# Fitting a nanobody to the polar flank of a thioredoxin

Charged side chains are comfortable in water, so a binder that covers them has to offer something in return. That is the problem posed by this bacterial thioredoxin family protein, where the site mixes glutamate, aspartate, lysine and glutamine with a little leucine and valine.

Target sequence: MSELSLNTLEELDEVLKQDKGVLLYFSTPQCNVCKVLRPKLMQLFEEHYPEIKRYYIDTTTAVELSAQHSVFTVPTILLFLDGKEFVRKSRNFSPAELISEIRRPWEIMHS

Starting nanobody: DVQLVESGGGLVQPGGSLRLSCAASESIVSSYKMAWYRQGPGEQRELVAVIFRSGSTSYADSVKGRFTISRDNAKNMVYLLMSNLRPEDTAVYYCNRSSRSPWGQGTQVTVSS

All structures and outcomes here are computed, and none has been tested by experiment. Each step makes substitutions in the running best, the top nanobody so far. Numbering runs sequentially along each chain rather than following an antibody scheme, and "position" always refers to the binder.

## 1. Positions 52 and 59

We try F to H at position 52 and Y to D at position 59, both in CDR2. F52 rests against target L6, E11, E14 and V15, while Y59 only grazes target L4. Good idea or bad idea for binding?

Result: Bad idea; predicted binding drops sharply.

No reliable complex emerges. Polar histidine may suit the leucine and valine poorly, but either substitution could be responsible.

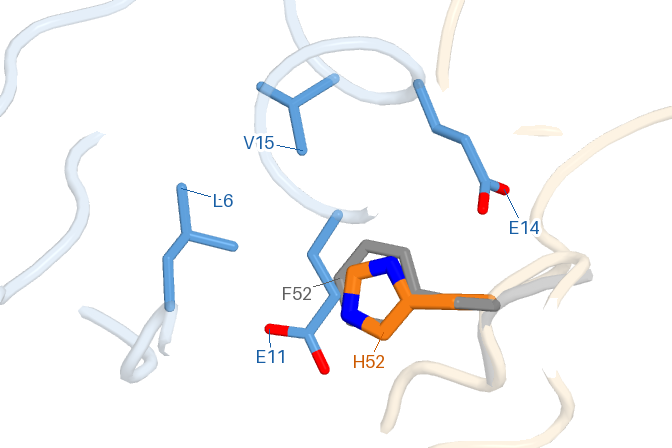
F to H at position 52, overlaid on the earlier pose near target L6, E11, E14 and V15, with the old side chain gray, the new one orange and target residues blue. Dashes in these pictures mark polar contacts in a single prediction; the text follows the consensus of the predictions, so the two can differ.

## 2. Positions 52 and 53

Next come F to T at position 52, on that same patch, and R to Y at position 53. R53 lies against target E14 and makes a backbone hydrogen bond with it. Would this variant outcompete the running best?

Result: No, it would plausibly lose by a wide margin.

Its placement is uncertain. Threonine probably covers too little of the patch, though the tyrosine may share the blame.

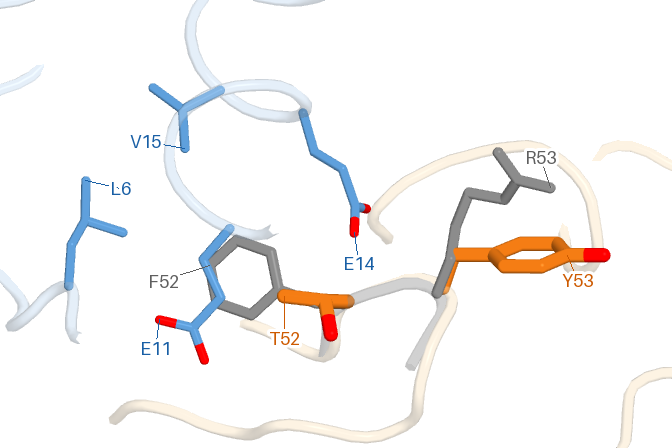
F to T at position 52 and R to Y at position 53, overlaid on the earlier pose beside target L6, E11, E14 and V15.

## 3. Position 53

R to S at position 53 shortens the side chain lying along target E14. Does predicted binding exceed, match or fall short of the running best?

Result: It exceeds it, and S53 is carried forward.

Serine keeps the backbone bond and adds its own hydrogen bond to E14, while binder K33 gains a backbone bond to that glutamate. Arginine had formed no salt bridge here, so a short hydroxyl may simply be better placed.

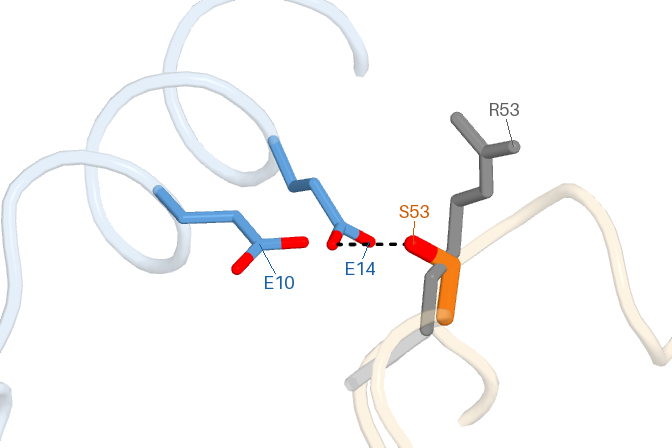
R to S at position 53, with target E10 and E14.

## 4. Positions 53 and 98

We pair S to D at position 53 with S to T at position 98, in CDR3. S53 bonds to target E14; S98 touches target Q18 and hydrogen-bonds to its backbone. Is this an upgrade?

Result: No, a large predicted downgrade.

No convincing binding mode appears. Aspartate could repel E14 and threonine's methyl could crowd Q18, but the effects can't be separated.

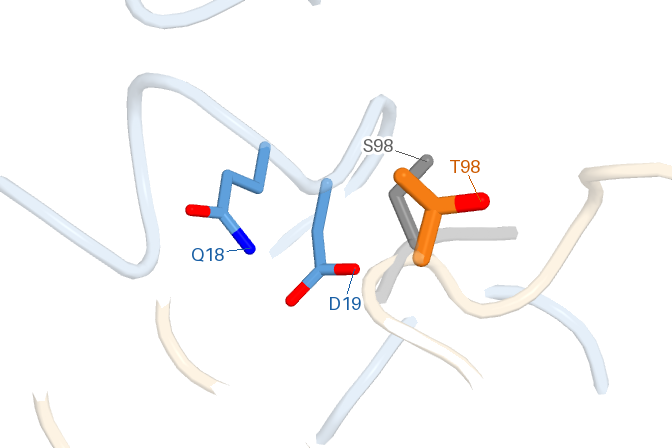
S to T at position 98, with target Q18 and D19.

## 5. Position 52

F to N at position 52 puts an amide where the ring meets target L6, E11, E14 and V15. Does predicted binding go up, go down or stay flat?

Result: Down, a long way.

The nanobody finds no dependable placement. This lone substitution suggests that the patch needs nonpolar cover, which asparagine cannot supply.

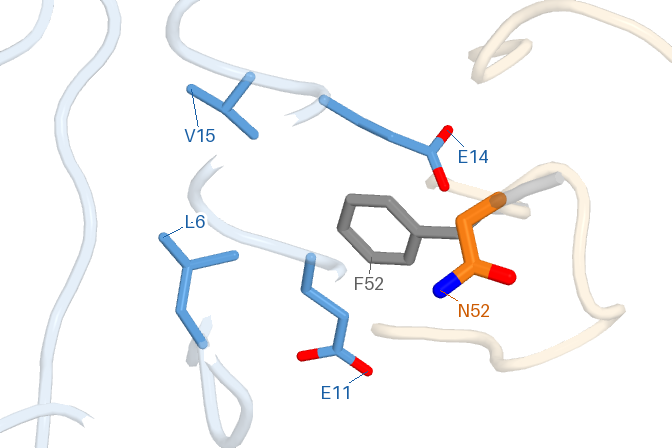
N replacing F at position 52, overlaid on the earlier pose by target L6, E11, E14 and V15.

## 6. Position 52

True or false: F to W at position 52, a bigger aromatic against the same patch, strengthens binding?

Result: False; modelled binding gets much weaker.

Tryptophan touches the same target residues, but binder S56 and S58 lose their hydrogen bonds to target E11 and S5. Binder Y37 gains one to target K53, and binder Q44 moves from target P50 to E46. The larger ring seems to shift the whole nanobody, so size probably matters alongside hydrophobicity.

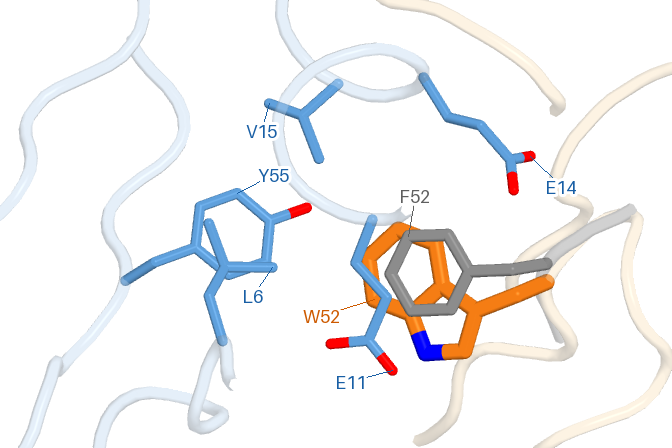
F to W at position 52, among target L6, E11, E14, V15 and Y55.

## 7. Position 98

S to N at position 98 replaces the hydroxyl bonded to the backbone of target Q18. Good idea or bad idea?

Result: Bad idea; expected binding falls steeply.

The complex can't be modelled with confidence. Asparagine can also donate hydrogen bonds, but may be too large to make this one.

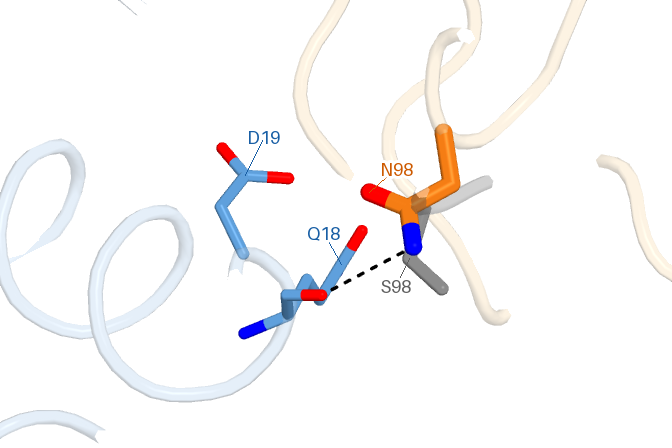
S to N at position 98, beside target Q18 and D19.

## 8. Position 97

R to P at position 97 alters a CDR3 residue that hydrogen-bonds to target Q18 through its backbone. Would proline outcompete the running best?

Result: Yes, plausibly, and P97 stays.

The backbone bond survives and nothing new forms, so contacts don't explain the gain. Proline restricts backbone motion and may hold the loop in a useful shape.

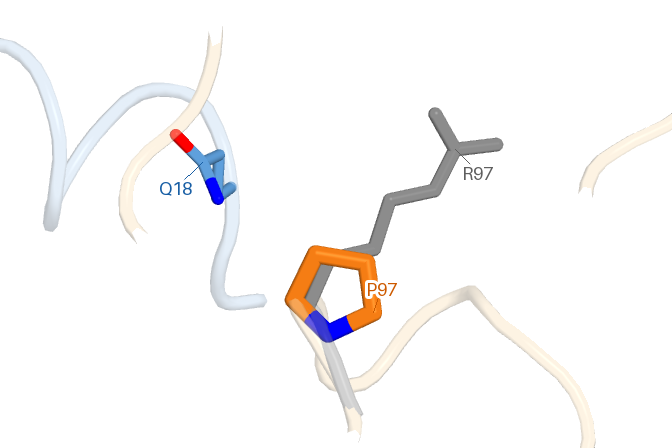
R to P at position 97, next to target Q18.

## 9. Positions 32 and 58

Here we make Y to K at position 32, in CDR1, and S to L at position 58. Y32 leans on target Q18, while S58 touches target L4 and bonds to the backbone of target S5. Is predicted binding retained, exceeded or reduced?

Result: Greatly reduced.

No trustworthy arrangement emerges. Lysine lacks the ring's flat face and leucine lacks serine's hydroxyl; either loss could matter.

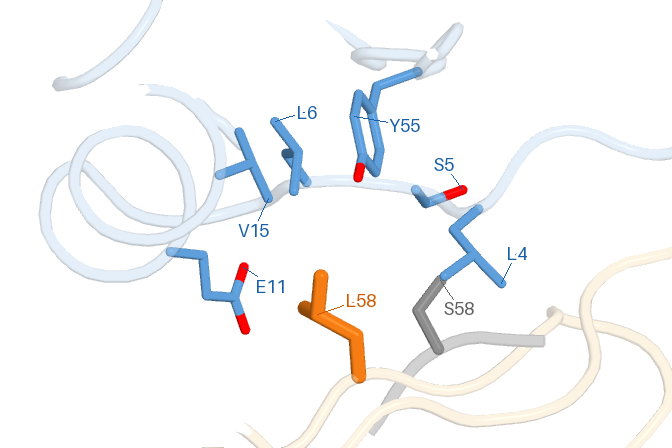
S to L at position 58, with target L4, S5, L6, E11, V15 and Y55.

## 10. Position 32

Y to F at position 32 removes the hydroxyl from the ring against target Q18. Is that an upgrade?

Result: More of a sidegrade in the prediction, so Y32 remains.

Phenylalanine keeps the Q18 contact, suggesting that the hydroxyl contributes little.

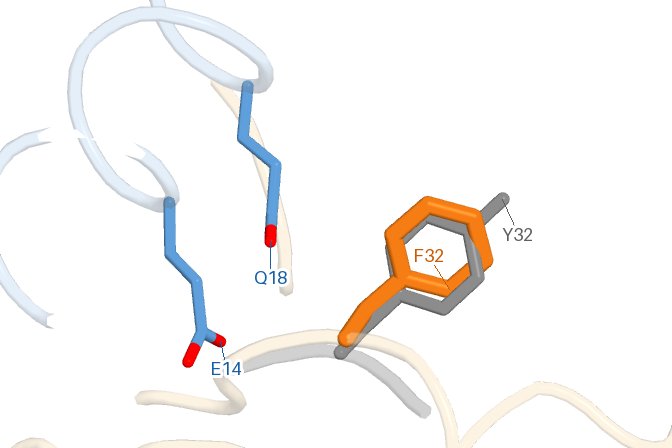
Y to F at position 32, near target E14 and Q18.

## 11. Positions 33 and 100

We combine K to L at position 33 with R to Q at position 100. K33 touches target V15 and Q18, makes backbone bonds with E14 and Q18, and forms a salt bridge with D19. R100 lies against target K20 and pairs with target D82. Up, down or flat?

Result: Predicted binding goes down.

L33 still meets V15 and Q18, and Q100 still meets K20, but both salt bridges vanish. So do the E14 bond from position 33 and some neighboring contacts. Lost charge pairing is a likely cause.

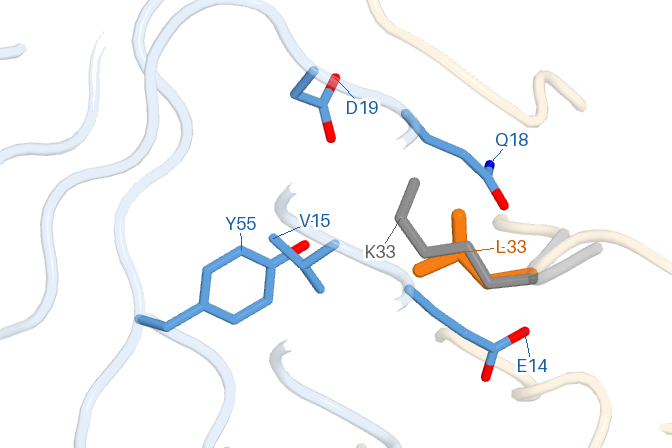
K to L at position 33, with target E14, V15, Q18, D19 and Y55.

## 12. Position 56

S56, in CDR2, hydrogen-bonds to target E11. True or false: S to Y at position 56 strengthens binding?

Result: False; computed binding weakens.

Tyrosine lies against E11 and bonds to target N7 instead, while binder L47 loses touch with target Y55. A short hydrogen bond to the charged glutamate may be worth more than the added surface.

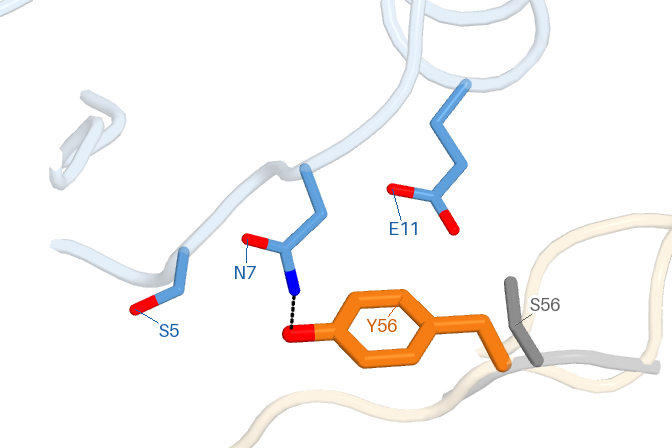
S to Y at position 56, with target S5, N7 and E11.

## 13. Position 33

K to L at position 33 now comes alone, replacing the lysine that spans target V15, Q18 and D19. Good idea or bad idea?

Result: Bad idea; predicted binding drops heavily.

The backbone bonds to E14 and Q18 persist, but the D19 salt bridge and side-chain packing against V15 and Q18 go. Both leucine variants lack that bridge, which points to the charge. The contacts don't clearly explain why step 11 suffers less.

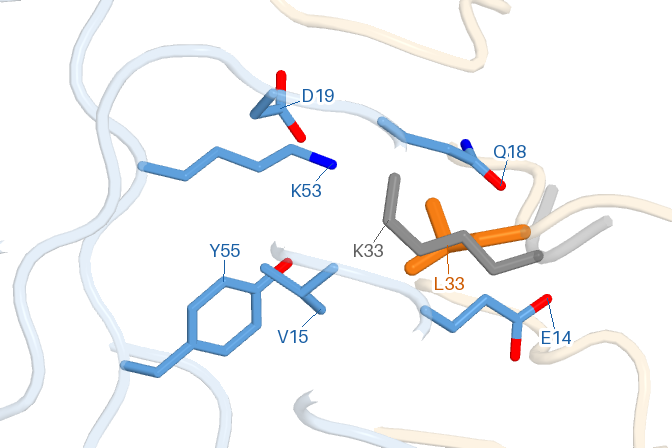
K to L at position 33, amid target E14, V15, Q18, D19, K53 and Y55.

## 14. Positions 33 and 58

K to P at position 33 replaces the partner of target D19, and S to N at position 58 replaces the partner of target S5. Would this variant outcompete the running best?

Result: No, it would plausibly lose badly.

There is no credible docked structure. Proline has neither lysine's charge nor a backbone NH to donate, although asparagine may also contribute.

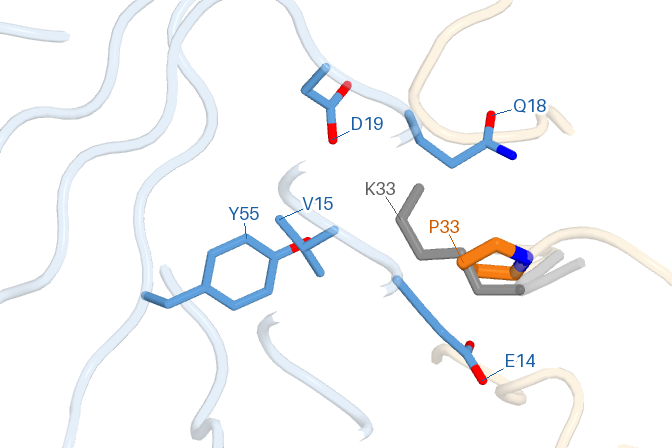
K to P at position 33, with target E14, V15, Q18, D19 and Y55.

## 15. Positions 98 and 99

We try S to K at position 98 and S to E at position 99. S98 bonds to target Q18, and S99 makes backbone-mediated hydrogen bonds with target Q18, D19 and K20. Does predicted binding exceed, match or fall short of the running best?

Result: It falls short.

K98 hardly reaches Q18. E99 keeps the K20 bond and forms a salt bridge with target K53, but sits near the like-charged D19. The bridge apparently can't repay the hydrogen bonds lost around Q18 and D19.

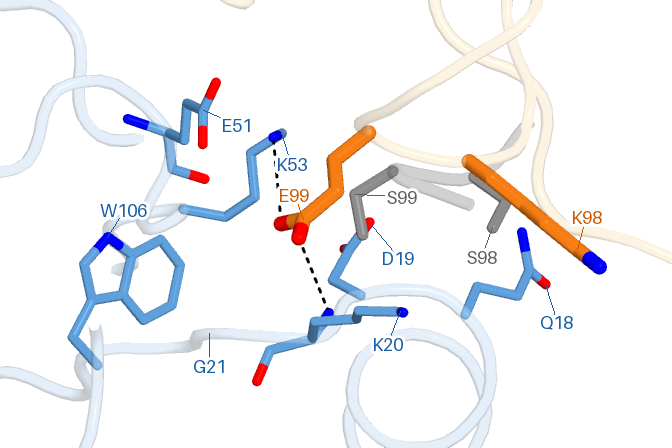
S to K at position 98 and S to E at position 99, with target Q18, D19, K20, G21, E51, K53 and W106.

## 16. Positions 52 and 99

F to S at position 52 changes the residue over target L6 and V15, and S to F at position 99 changes the one along target Q18 to K20. An upgrade?

Result: No, a severe predicted downgrade.

No clear binding geometry emerges. Losing F52 could be enough, given step 5, so we learn little about F99.

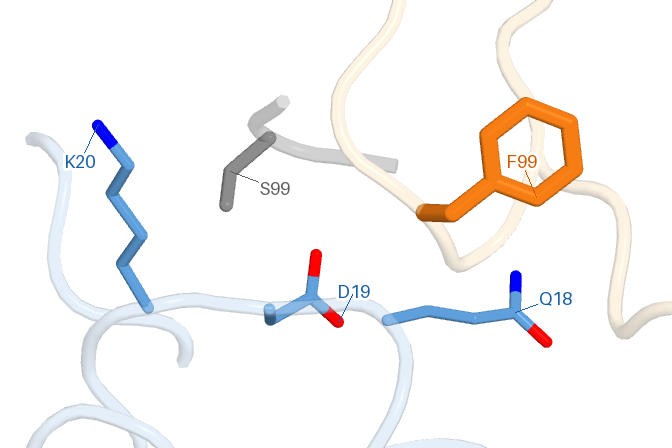
S to F at position 99, overlaid on the earlier pose by target Q18, D19 and K20.

## 17. Position 58

S to D at position 58 puts a charge where serine meets target L4 and the S5 backbone. Up, down or flat?

Result: Modelled binding goes far down.

Aspartate keeps both contacts, and binder D61 now touches target S2, but binder S56 loses its bond to target E11. Extra bulk and charge may unsettle this edge, though the contacts hardly explain so large a fall.

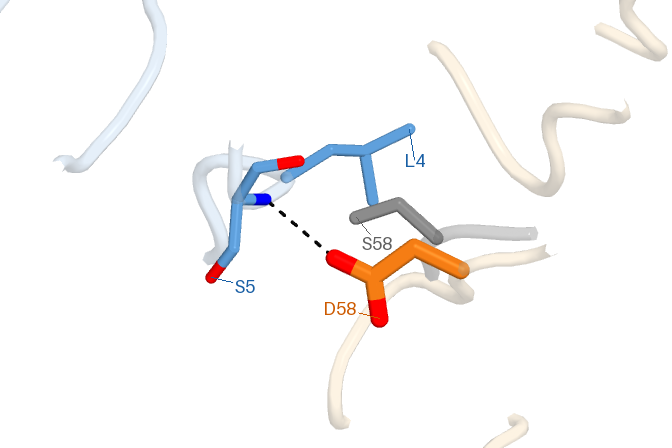
S to D at position 58, against target L4 and S5.

## 18. Position 98

True or false: S to K at position 98, replacing only the serine bonded to target Q18, strengthens binding?

Result: False; expected binding is much weaker.

Lysine touches Q18 without the hydrogen bond. Binder S99 trades its bond to target K20 for one to D19, and binder R100 loses its bridge to target D82. Serine's small hydroxyl seems to seat the loop. The milder loss in step 15 suggests that E99 partly compensates.

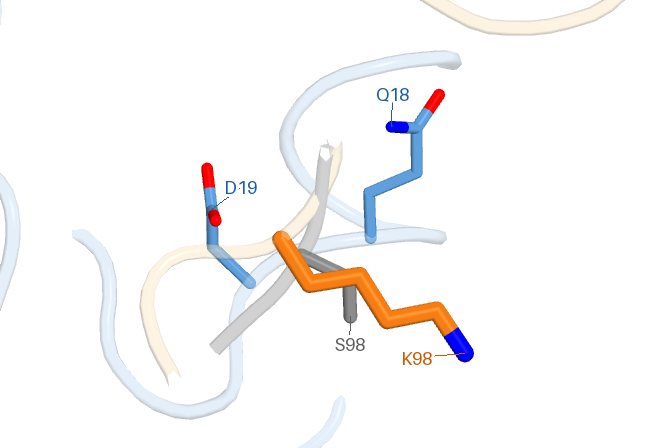
S to K at position 98, with target Q18 and D19.

## 19. Positions 32 and 99

We make Y to W at position 32, against target Q18, and S to D at position 99, along target Q18 to K20. Good idea or bad idea?

Result: Good idea; predicted affinity rises, and both are kept.

W32 maintains the Q18 contact. D99 keeps the K20 backbone bond and forms a salt bridge with target K53, though it gives up serine's bonds to Q18 and D19 and sits close to D19's negative charge. The broader ring, the bridge or both could explain the gain.

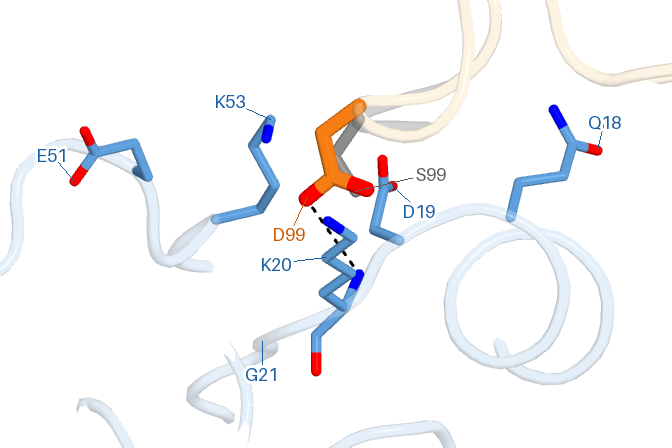
S to D at position 99, with target Q18, D19, K20, G21, E51 and K53.

## What this target wants

The best design overall carries W32, S53, P97 and D99. Its modelled interface is confident, and it is predicted to bind far better than the starting nanobody.

Final sequence: DVQLVESGGGLVQPGGSLRLSCAASESIVSSWKMAWYRQGPGEQRELVAVIFSSGSTSYADSVKGRFTISRDNAKNMVYLLMSNLRPEDTAVYYCNPSDRSPWGQGTQVTVSS

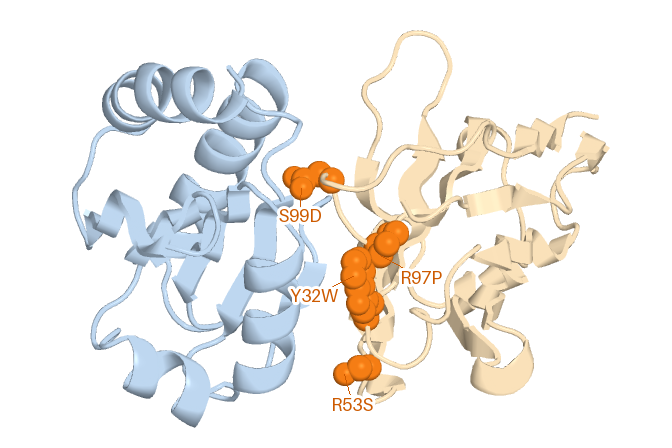
The final complex, with the target pale blue, the binder pale orange and side chains that differ from the start as orange spheres.

The predictions favor a closely sized nonpolar anchor: binder F52 over target L6 and V15, with binder L47 and V50 against target L4. Around it they favor small hydroxyls, with binder S53, S56, S58 and S98 bonding to target E14, E11 and the backbones of S5 and Q18, respectively. Position 32 suits an aromatic ring against target Q18, and position 97 suits proline.

Among charges, they favor binder K33 paired with target D19. Binder D99 with target K53 and binder R100 with target D82 also feature, though neither position is tested alone.

They argue against a polar or oversized residue at position 52, losing the charge at position 33, and enlarging the interface serines at positions 56, 58 and 98. Here, a bigger side chain that touches more of the target often seems to cost a well-placed hydrogen bond.